Designing an antibody Fv against a Streptomyces PRC-barrel domain protein

The target was a PRC-barrel domain protein from Streptomyces, or possibly one domain of it: MNRSEKPATTLSHGELPHPRGTLVRDTISERTGLLTGVLDERLKKSGNLVSRQAFMVPEGGGIEWDAPLDRVRPVEPGDTA

The starting binder was this antibody Fv: VH: EVQLVQSGAEVKKPGESLKISCKGSGYIGPFDFIGWVRQMPGKGLEWMGLIIIKKSYIEYSPSFQGQVTISADKSITTAYLQWSSLKASDTAMYYCARGKINNLSLIGSWGQGTLVTVSS VL: DIVMTQTPLSSPVTLGQPASISCRSSQSVVDKNGFTYLSWLQQRPGQPPRLLIYEASNRYSGVPDRFSGSGAGTDFTLKISRVEAEDVGVYYCMQGLKPNPTFGGGTKVEIK

Predicted structure:
């Protein structure tokens, strides 16, 4: 019997590794976007970190998307040349 | 542009149950929340709680924890606010509002309000 | 909870004159990145709230430039440079540092 399969968590603003608006790439999906924020998810009881998600919007606008923060890197000058 | 359309006004008696709705039209992203705000007659705004429709995340204001139930049906992009047993003190205007959980200062879309009147 | 205290409770102003509304938070509403999660809302009579200012000083889309927000840390101000008839209503500050936002008590702006 699967009771309470997910412990309670809370979300909070996480530290941005780069300024808001930095063009970044998800190194797995190769998708690029402008960094808008980071969310930390922590267990309510222990405060232990469960995840960090980076949030991006496409250049020129559109649907916001997320990826694990550790997969996200700034796009270097010349990367798209 | 997201528009929030709330269910119509309700007139109820103490002890009755009630579930009011807030339907989003347009795109609602995976970390967009719907929040609920109470405004008692002649009073200010009180935050009740929020739900991220596309996640299993609900956060209640401490004053409202255990007093109401916030839920959603993500197949129709609709959030709900529910009482199991209404009190006369629940008489108020109830607004829903949409924002992004990664910037709660930016609550840019508001529903038209649902007036709930609870009287003997 | 972060308590938001607004002054004044009522601000009667002469049409065309400025109005200034203060908001104080019981603790900082600034995150570790330096972003300030302070908003100002307007509620005209009989209408839902409307976002005016986010992140303490940024005007929301469609908001006239006579509205400006300022402040840092725990002390914030909303100014209306020249009050117009459509500015009558109640103004609320709101903090959104955590997923439990809280509002100030409101300031009623009216034409005297």

The site combined a target stretch around L11, H13 and L16 with the hydrophobic strand residues L39 and F55 and the charged residues R20, E64 and D66. At the start, the antibody's heavy chain (HC) covered L11, L39, F55, E64 and D66, while its light chain (LC) met H13 through L16, along with R20.

Binder residues carry HC or LC here, and all others belong to the target. Numbering is sequential along each chain and follows no antibody scheme. The structures, and every verdict on whether binding rose, fell or held steady, were computed rather than measured.

Step 1. The opening substitution was HC I101A, in CDR-H3, where the isoleucine had rested against target L11 and L39. The result was a better predicted binder and became the current lead. The alanine still reached L39, though not L11, and HC F31 picked up target Q53. Removing bulk may have let the neighbouring loops settle more comfortably onto the target.

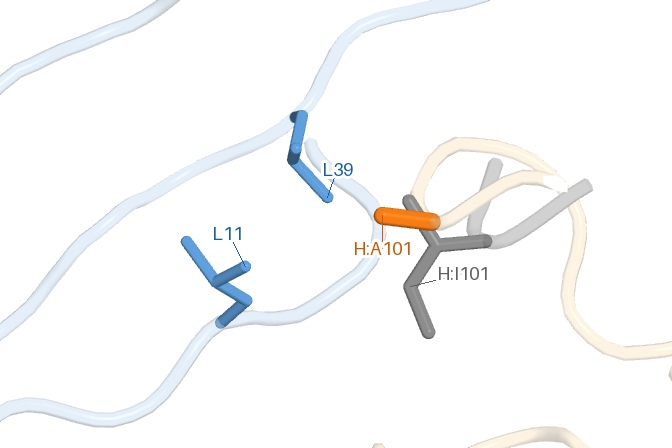
HC I101A beside target L11 and L39, with the old side chain in gray, the new one in orange and target residues in blue. Throughout, dashed lines are the polar contacts of just the one model drawn; the text follows the consensus of the predictions, so the two can differ.

Step 2. HC A101Y put a large aromatic ring in place of that alanine, which touched target L39. This made a poorer predicted binder, so the alanine stayed. The tyrosine lay against L11 and L39 and hydrogen-bonded to the L11 backbone, but the salt bridge from HC K100 to target E64 disappeared. A large side chain here probably made its contacts at its neighbour's expense.

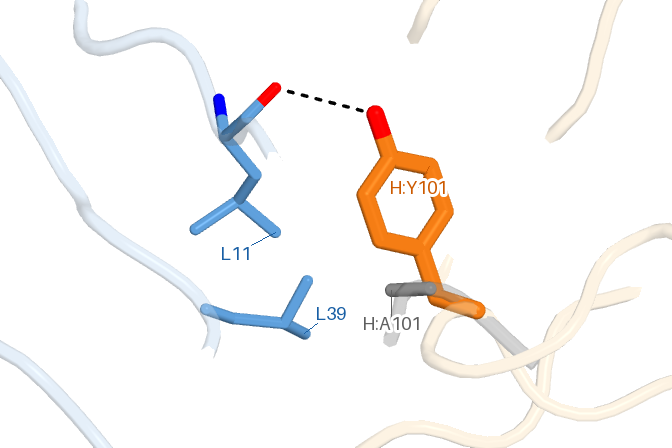
HC A101Y, shown with target L11 and L39.

Step 3. In CDR-L3, LC L97N replaced a leucine that only grazed target H13 in the current lead. Predicted binding was about the same, and the substitution was not kept. The asparagine was just as marginal to H13, which suggested that neither side chain contributed much.

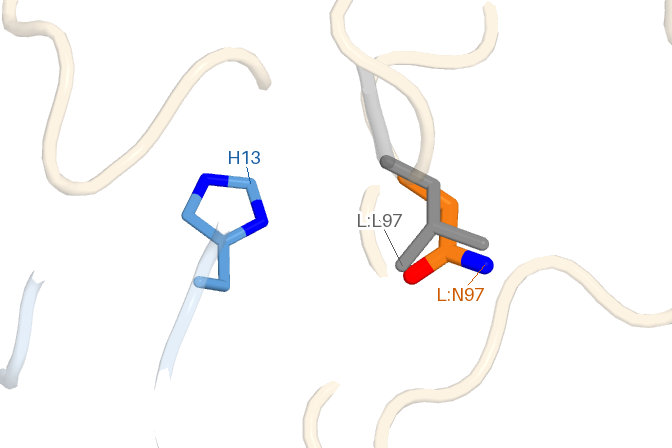
LC L97N near target H13.

Step 4. LC F35M changed a CDR-L1 phenylalanine that lay across target L16 and R20. The variant was a poorer predicted binder and was set aside. Methionine held on to R20 but lost L16, and HC A101 came away from target L39. Although both side chains are hydrophobic, a narrow, flexible one apparently could not cover the same surface as a flat ring.

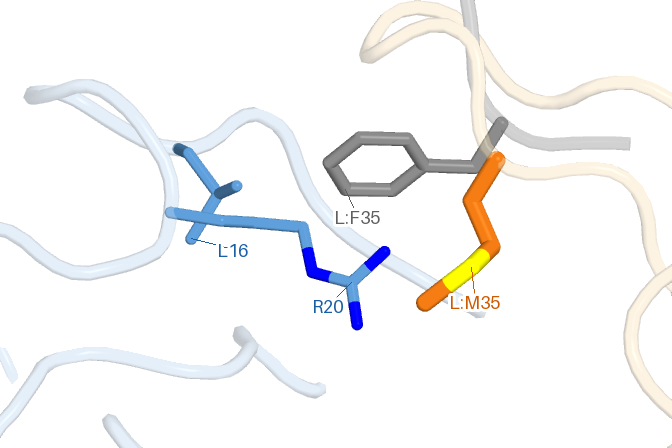
LC F35M with target L16 and R20.

Step 5. Over in CDR-H1, HC F31K replaced a phenylalanine nestled among target L39, Q53, F55 and D66. Out came a poorer predicted binder, leaving the lead unchanged. The lysine kept L39 and F55 and formed a salt bridge with D66, but lost Q53, while HC D32 ended up near the like charge of target E64. The new ion pair probably did not repay the loss of the ring and the cost of drawing a charge out of water.

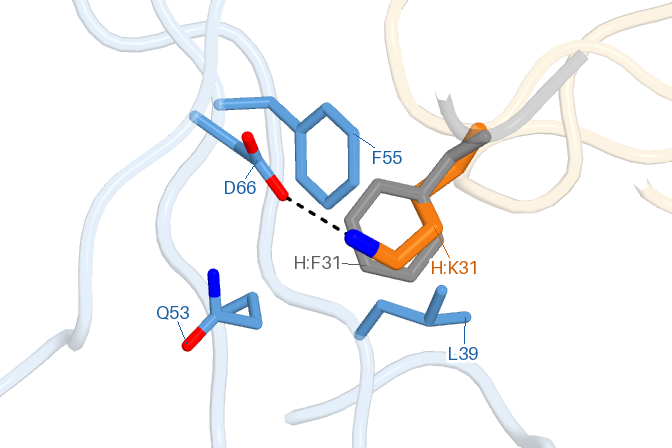
HC F31K among target L39, Q53, F55 and D66.

Step 6. HC I52L exchanged one isomer for another in CDR-H2, where the isoleucine scarcely reached target L11. The two designs were comparable predicted binders, and the isoleucine was retained. Leucine made the same glancing contact, so moving the branch point seemed to matter little.

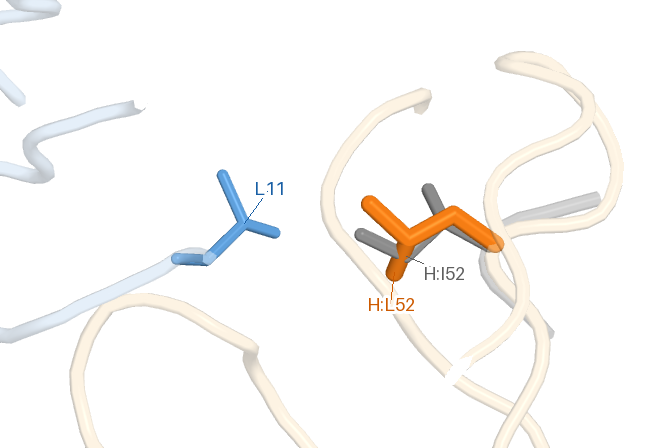
HC I52L near target L11.

Step 7. Two substitutions came together, HC F31Y and LC P99H. The phenylalanine sat against target L39, Q53, F55 and D66, while the CDR-L3 proline only brushed T10 and L11. The pair gave a better predicted binder, and both were carried forward in the current lead. The tyrosine preserved the phenylalanine's contacts. The histidine hydrogen-bonded to the L11 backbone and lay along L11, S12 and H13. That added hold on the strand was a plausible source of the gain, but neither substitution was tried alone.

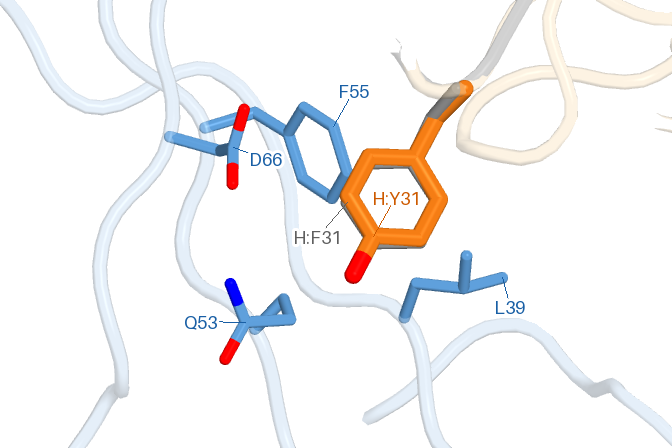
HC F31Y among target L39, Q53, F55 and D66.

Step 8. LC K32I removed a CDR-L1 lysine that had little contact with target E15. As a predicted binder, the variant was level with the current lead, and it was not adopted. The isoleucine did settle against E15, but a hydrocarbon beside a charged glutamate presumably offered little.

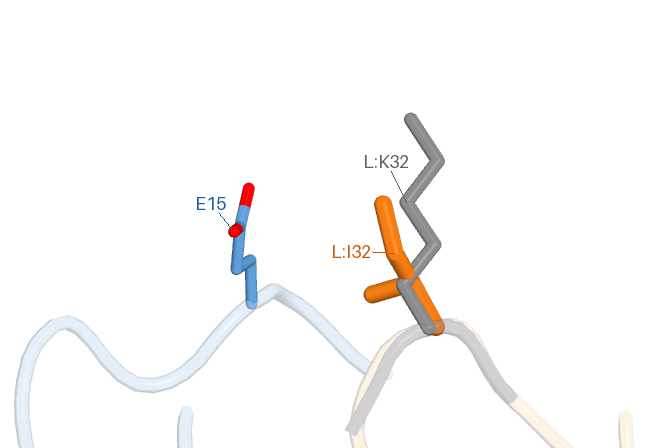
LC K32I beside target E15.

Step 9. Back in CDR-H3, HC N102L replaced an asparagine that touched target F55 and hydrogen-bonded to E64. This was a poorer predicted binder, and the asparagine stayed. The leucine spread over T36, G37, V38, L39 and F55, and its backbone bonded to H13. However, the E64 bond was gone, and HC Y31, HC A101 and LC H99 lost their contacts with Q53, L39 and H13, respectively. A well-placed polar group seemed to be worth more than broader hydrophobic contact.

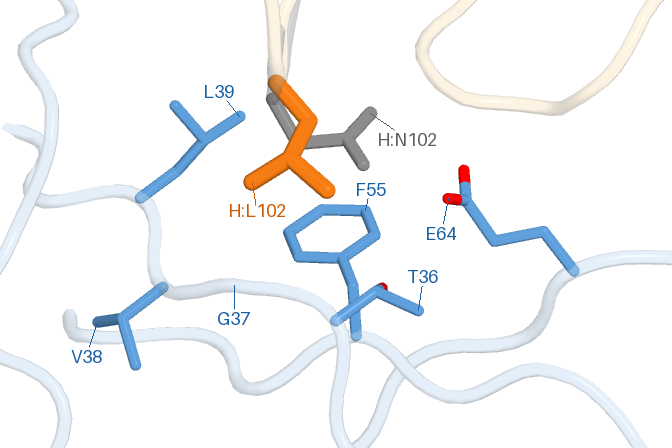
HC N102L with target T36 through L39, F55 and E64.

Step 10. LC G96L added a side chain to a CDR-L3 glycine whose backbone hydrogen-bonded to target H13. The design proved a poorer predicted binder and was dropped. The leucine hardly met H13, the hydrogen bond vanished, and LC H99 also lost H13. The loop may have needed glycine's small size or backbone freedom to approach that histidine.

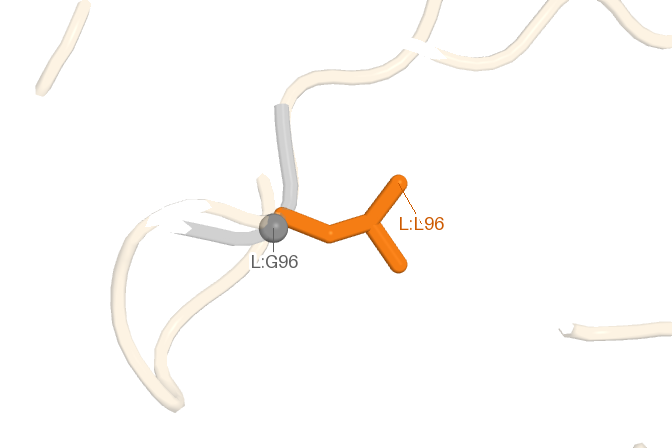
LC G96L, with no target residue close enough to be drawn.

Step 11. HC N102P was paired with LC Y37F. The asparagine had engaged target F55 and E64, and the CDR-L1 tyrosine had leaned on H13. Together they made a far poorer predicted binder, and neither was kept. The proline touched G37, L39 and F55 and made a backbone hydrogen bond to H13, but had no bond to E64. The phenylalanine stayed on H13, while LC H99 slipped off it. Each substitution removed a polar group, and this step alone could not divide the blame.

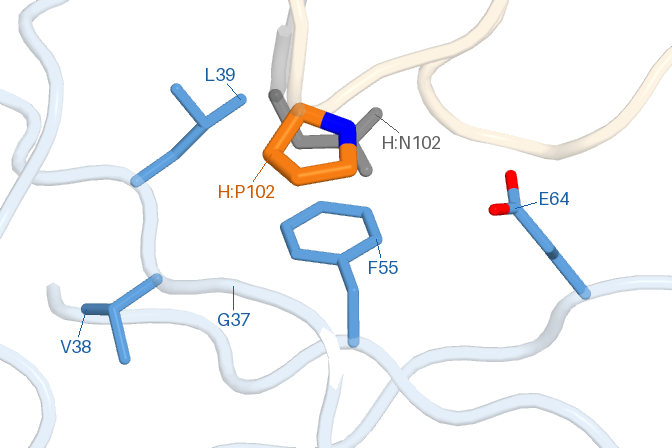
HC N102P with target G37, V38, L39, F55 and E64.

Step 12. HC E59Q came with LC N33F. The CDR-H2 glutamate had hydrogen-bonded to target T10 and the L11 backbone. The CDR-L1 asparagine had bonded to the backbone of G14 and L16 while resting on E15 and L16. A much poorer predicted binder resulted, so the lead stood. The glutamine merely skimmed L11, and the phenylalanine kept only a contact with L16. Losing hydrogen bonds at both ends of this target stretch was the likely cause, although the share of each substitution was unknown.

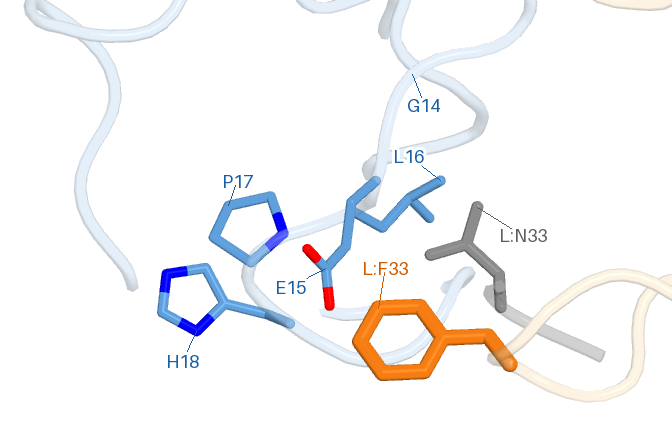
LC N33F alongside target G14 through H18.

Step 13. HC N102P was then made alone, again replacing the asparagine that met target F55 and E64. It was a poorer predicted binder than the current lead and was not retained. The proline made the same contacts as in step 11 and again lacked the E64 bond, but this time LC Y37 hydrogen-bonded to H13. The milder setback suggested that removing the tyrosine's hydroxyl had added to the damage in step 11, at least alongside this proline.

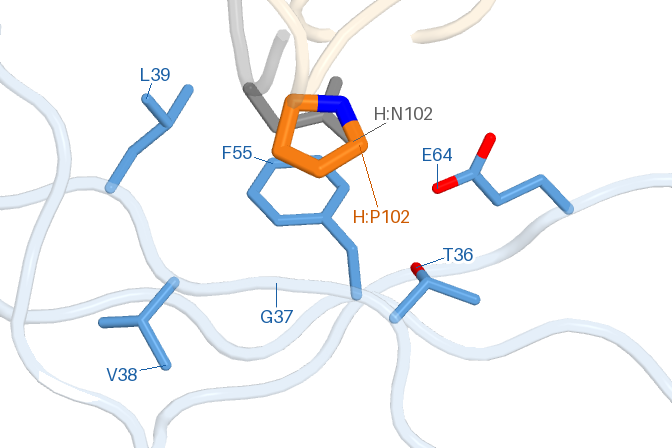
HC N102P with target T36 through L39, F55 and E64.

Step 14. LC Y37L and LC H99N altered two residues that both touched target H13. The binder's histidine also lay on L11 and S12 and bonded to the L11 backbone. The combination was a far poorer predicted binder and was discarded. The leucine was almost out of reach of H13, and the asparagine kept the backbone bond without the surrounding contacts. The rings probably supplied a fit that the smaller side chains could not, though their effects were not separated.

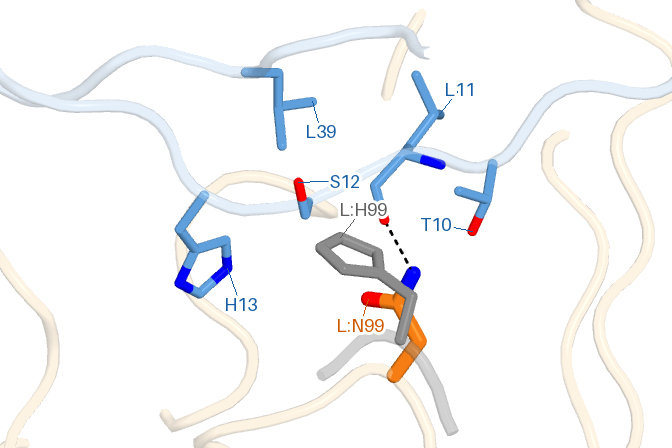
LC H99N with target T10 through H13 and L39.

Step 15. LC Y37V changed only the tyrosine resting on target H13. That was enough to give a much poorer predicted binder, and the tyrosine remained. Valine still touched H13, while LC K32 now formed a salt bridge with target D40 and sat near the like charge of R42, hinting at a shift in the fit. Taken with the phenylalanine and leucine variants, this suggested that tyrosine's ring and hydroxyl both mattered, although the contacts did not fully explain so large a loss.

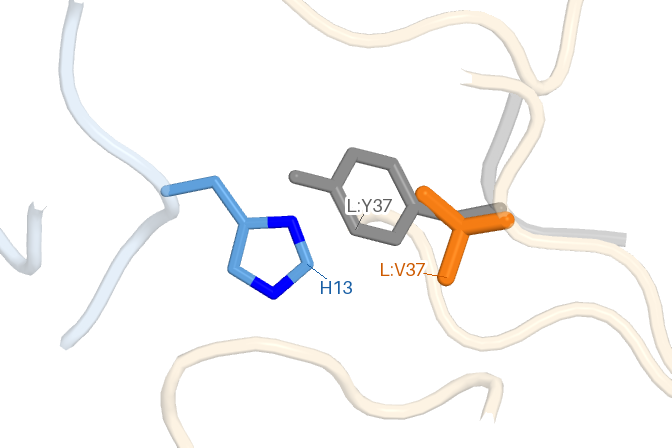
LC Y37V beside target H13.

Step 16. HC N102I placed a beta-branched side chain where asparagine had touched target F55 and bonded to E64. The outcome was a far poorer predicted binder, and the lead was unchanged. Isoleucine contacted T36, L39 and F55 but, like leucine and proline, could offer E64 no side-chain hydrogen bond. Branching close to the backbone may have added strain in the loop.

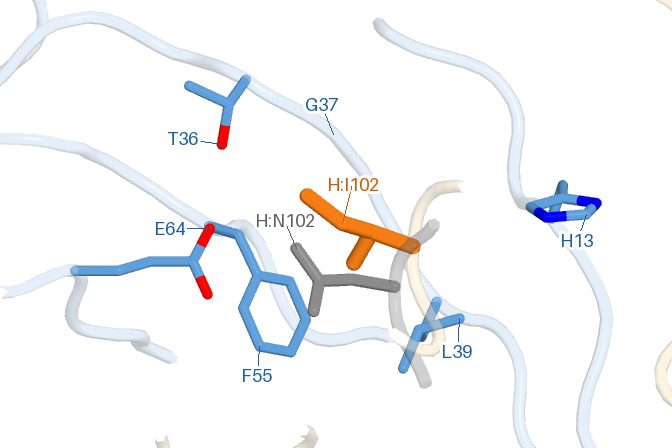
HC N102I with target H13, T36, G37, L39, F55 and E64.

Step 17. HC Y31E was combined with HC E59D. The tyrosine had covered target L39, Q53, F55 and D66, and the glutamate had bonded to T10 and the L11 backbone. This pair was a poorer predicted binder and was not taken up. HC E31 kept F55, lost the tyrosine's other partners and brought its negative charge against target E64. The shorter HC D59 kept the T10 bond and gained a salt bridge with K44, but let go of L11. Charge repulsion, the missing ring and the lost backbone bond could each have contributed.

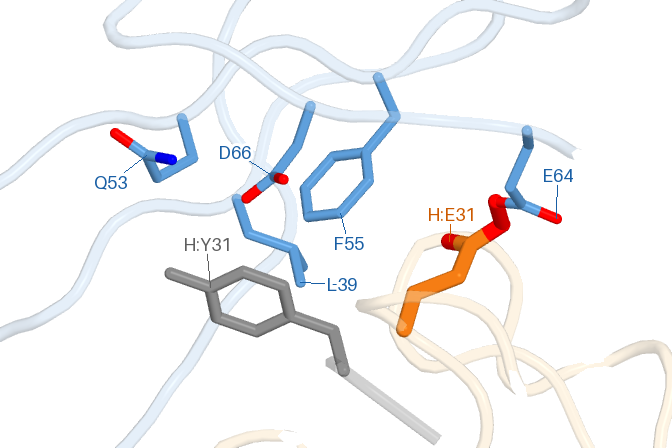
HC Y31E with target L39, Q53, F55, E64 and D66.

The best design overall was the lead from step 7, which carried HC F31Y, HC I101A and LC P99H. It was a far better predicted binder than the starting antibody, and its interface was modelled with confidence.

Its sequence was: VH: EVQLVQSGAEVKKPGESLKISCKGSGYIGPYDFIGWVRQMPGKGLEWMGLIIIKKSYIEYSPSFQGQVTISADKSITTAYLQWSSLKASDTAMYYCARGKANNLSLIGSWGQGTLVTVSS VL: DIVMTQTPLSSPVTLGQPASISCRSSQSVVDKNGFTYLSWLQQRPGQPPRLLIYEASNRYSGVPDRFSGSGAGTDFTLKISRVEAEDVGVYYCMQGLKHNPTFGGGTKVEIK

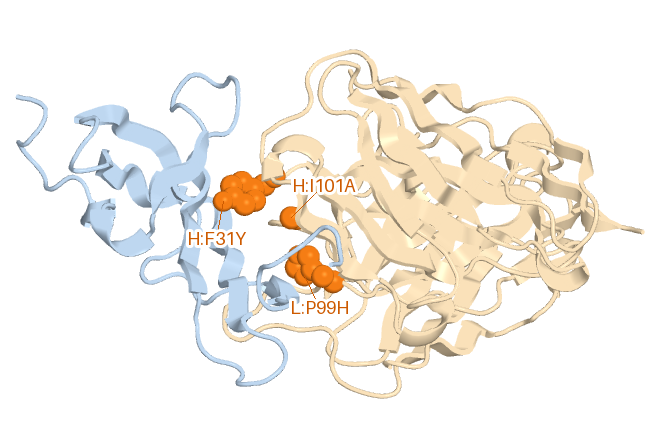
The whole final complex, with the target in pale blue, the binder in pale orange and the side chains that differ from the start as orange spheres.

So what did this target want from a binder? Around target L39 and F55, the predictions favored an aromatic ring at HC 31, a small side chain such as alanine at HC 101, and asparagine at HC 102. That asparagine hydrogen-bonded to target E64, which also formed a salt bridge with HC K100.

Around target H13, the predictions favored tyrosine at LC 37 and glycine at LC 96, with histidine at LC 99 supported only by paired substitutions. Phenylalanine at LC 35 spanned target L16 and R20, and LC E55 paired with the charge of R20. HC Y57, HC E59 and LC N33 supplied hydrogen bonds to the target backbone, although none was tested alone. HC 52, LC 32 and LC 97 each tolerated the one alternative tried.

The predictions argued against charge at HC 31, bulk at HC 101 or LC 96, nonpolar replacements at HC 102, and giving up the rings at LC 35 and LC 37. Extra contact tended not to improve predicted binding when it came at the cost of an existing hydrogen bond or salt bridge.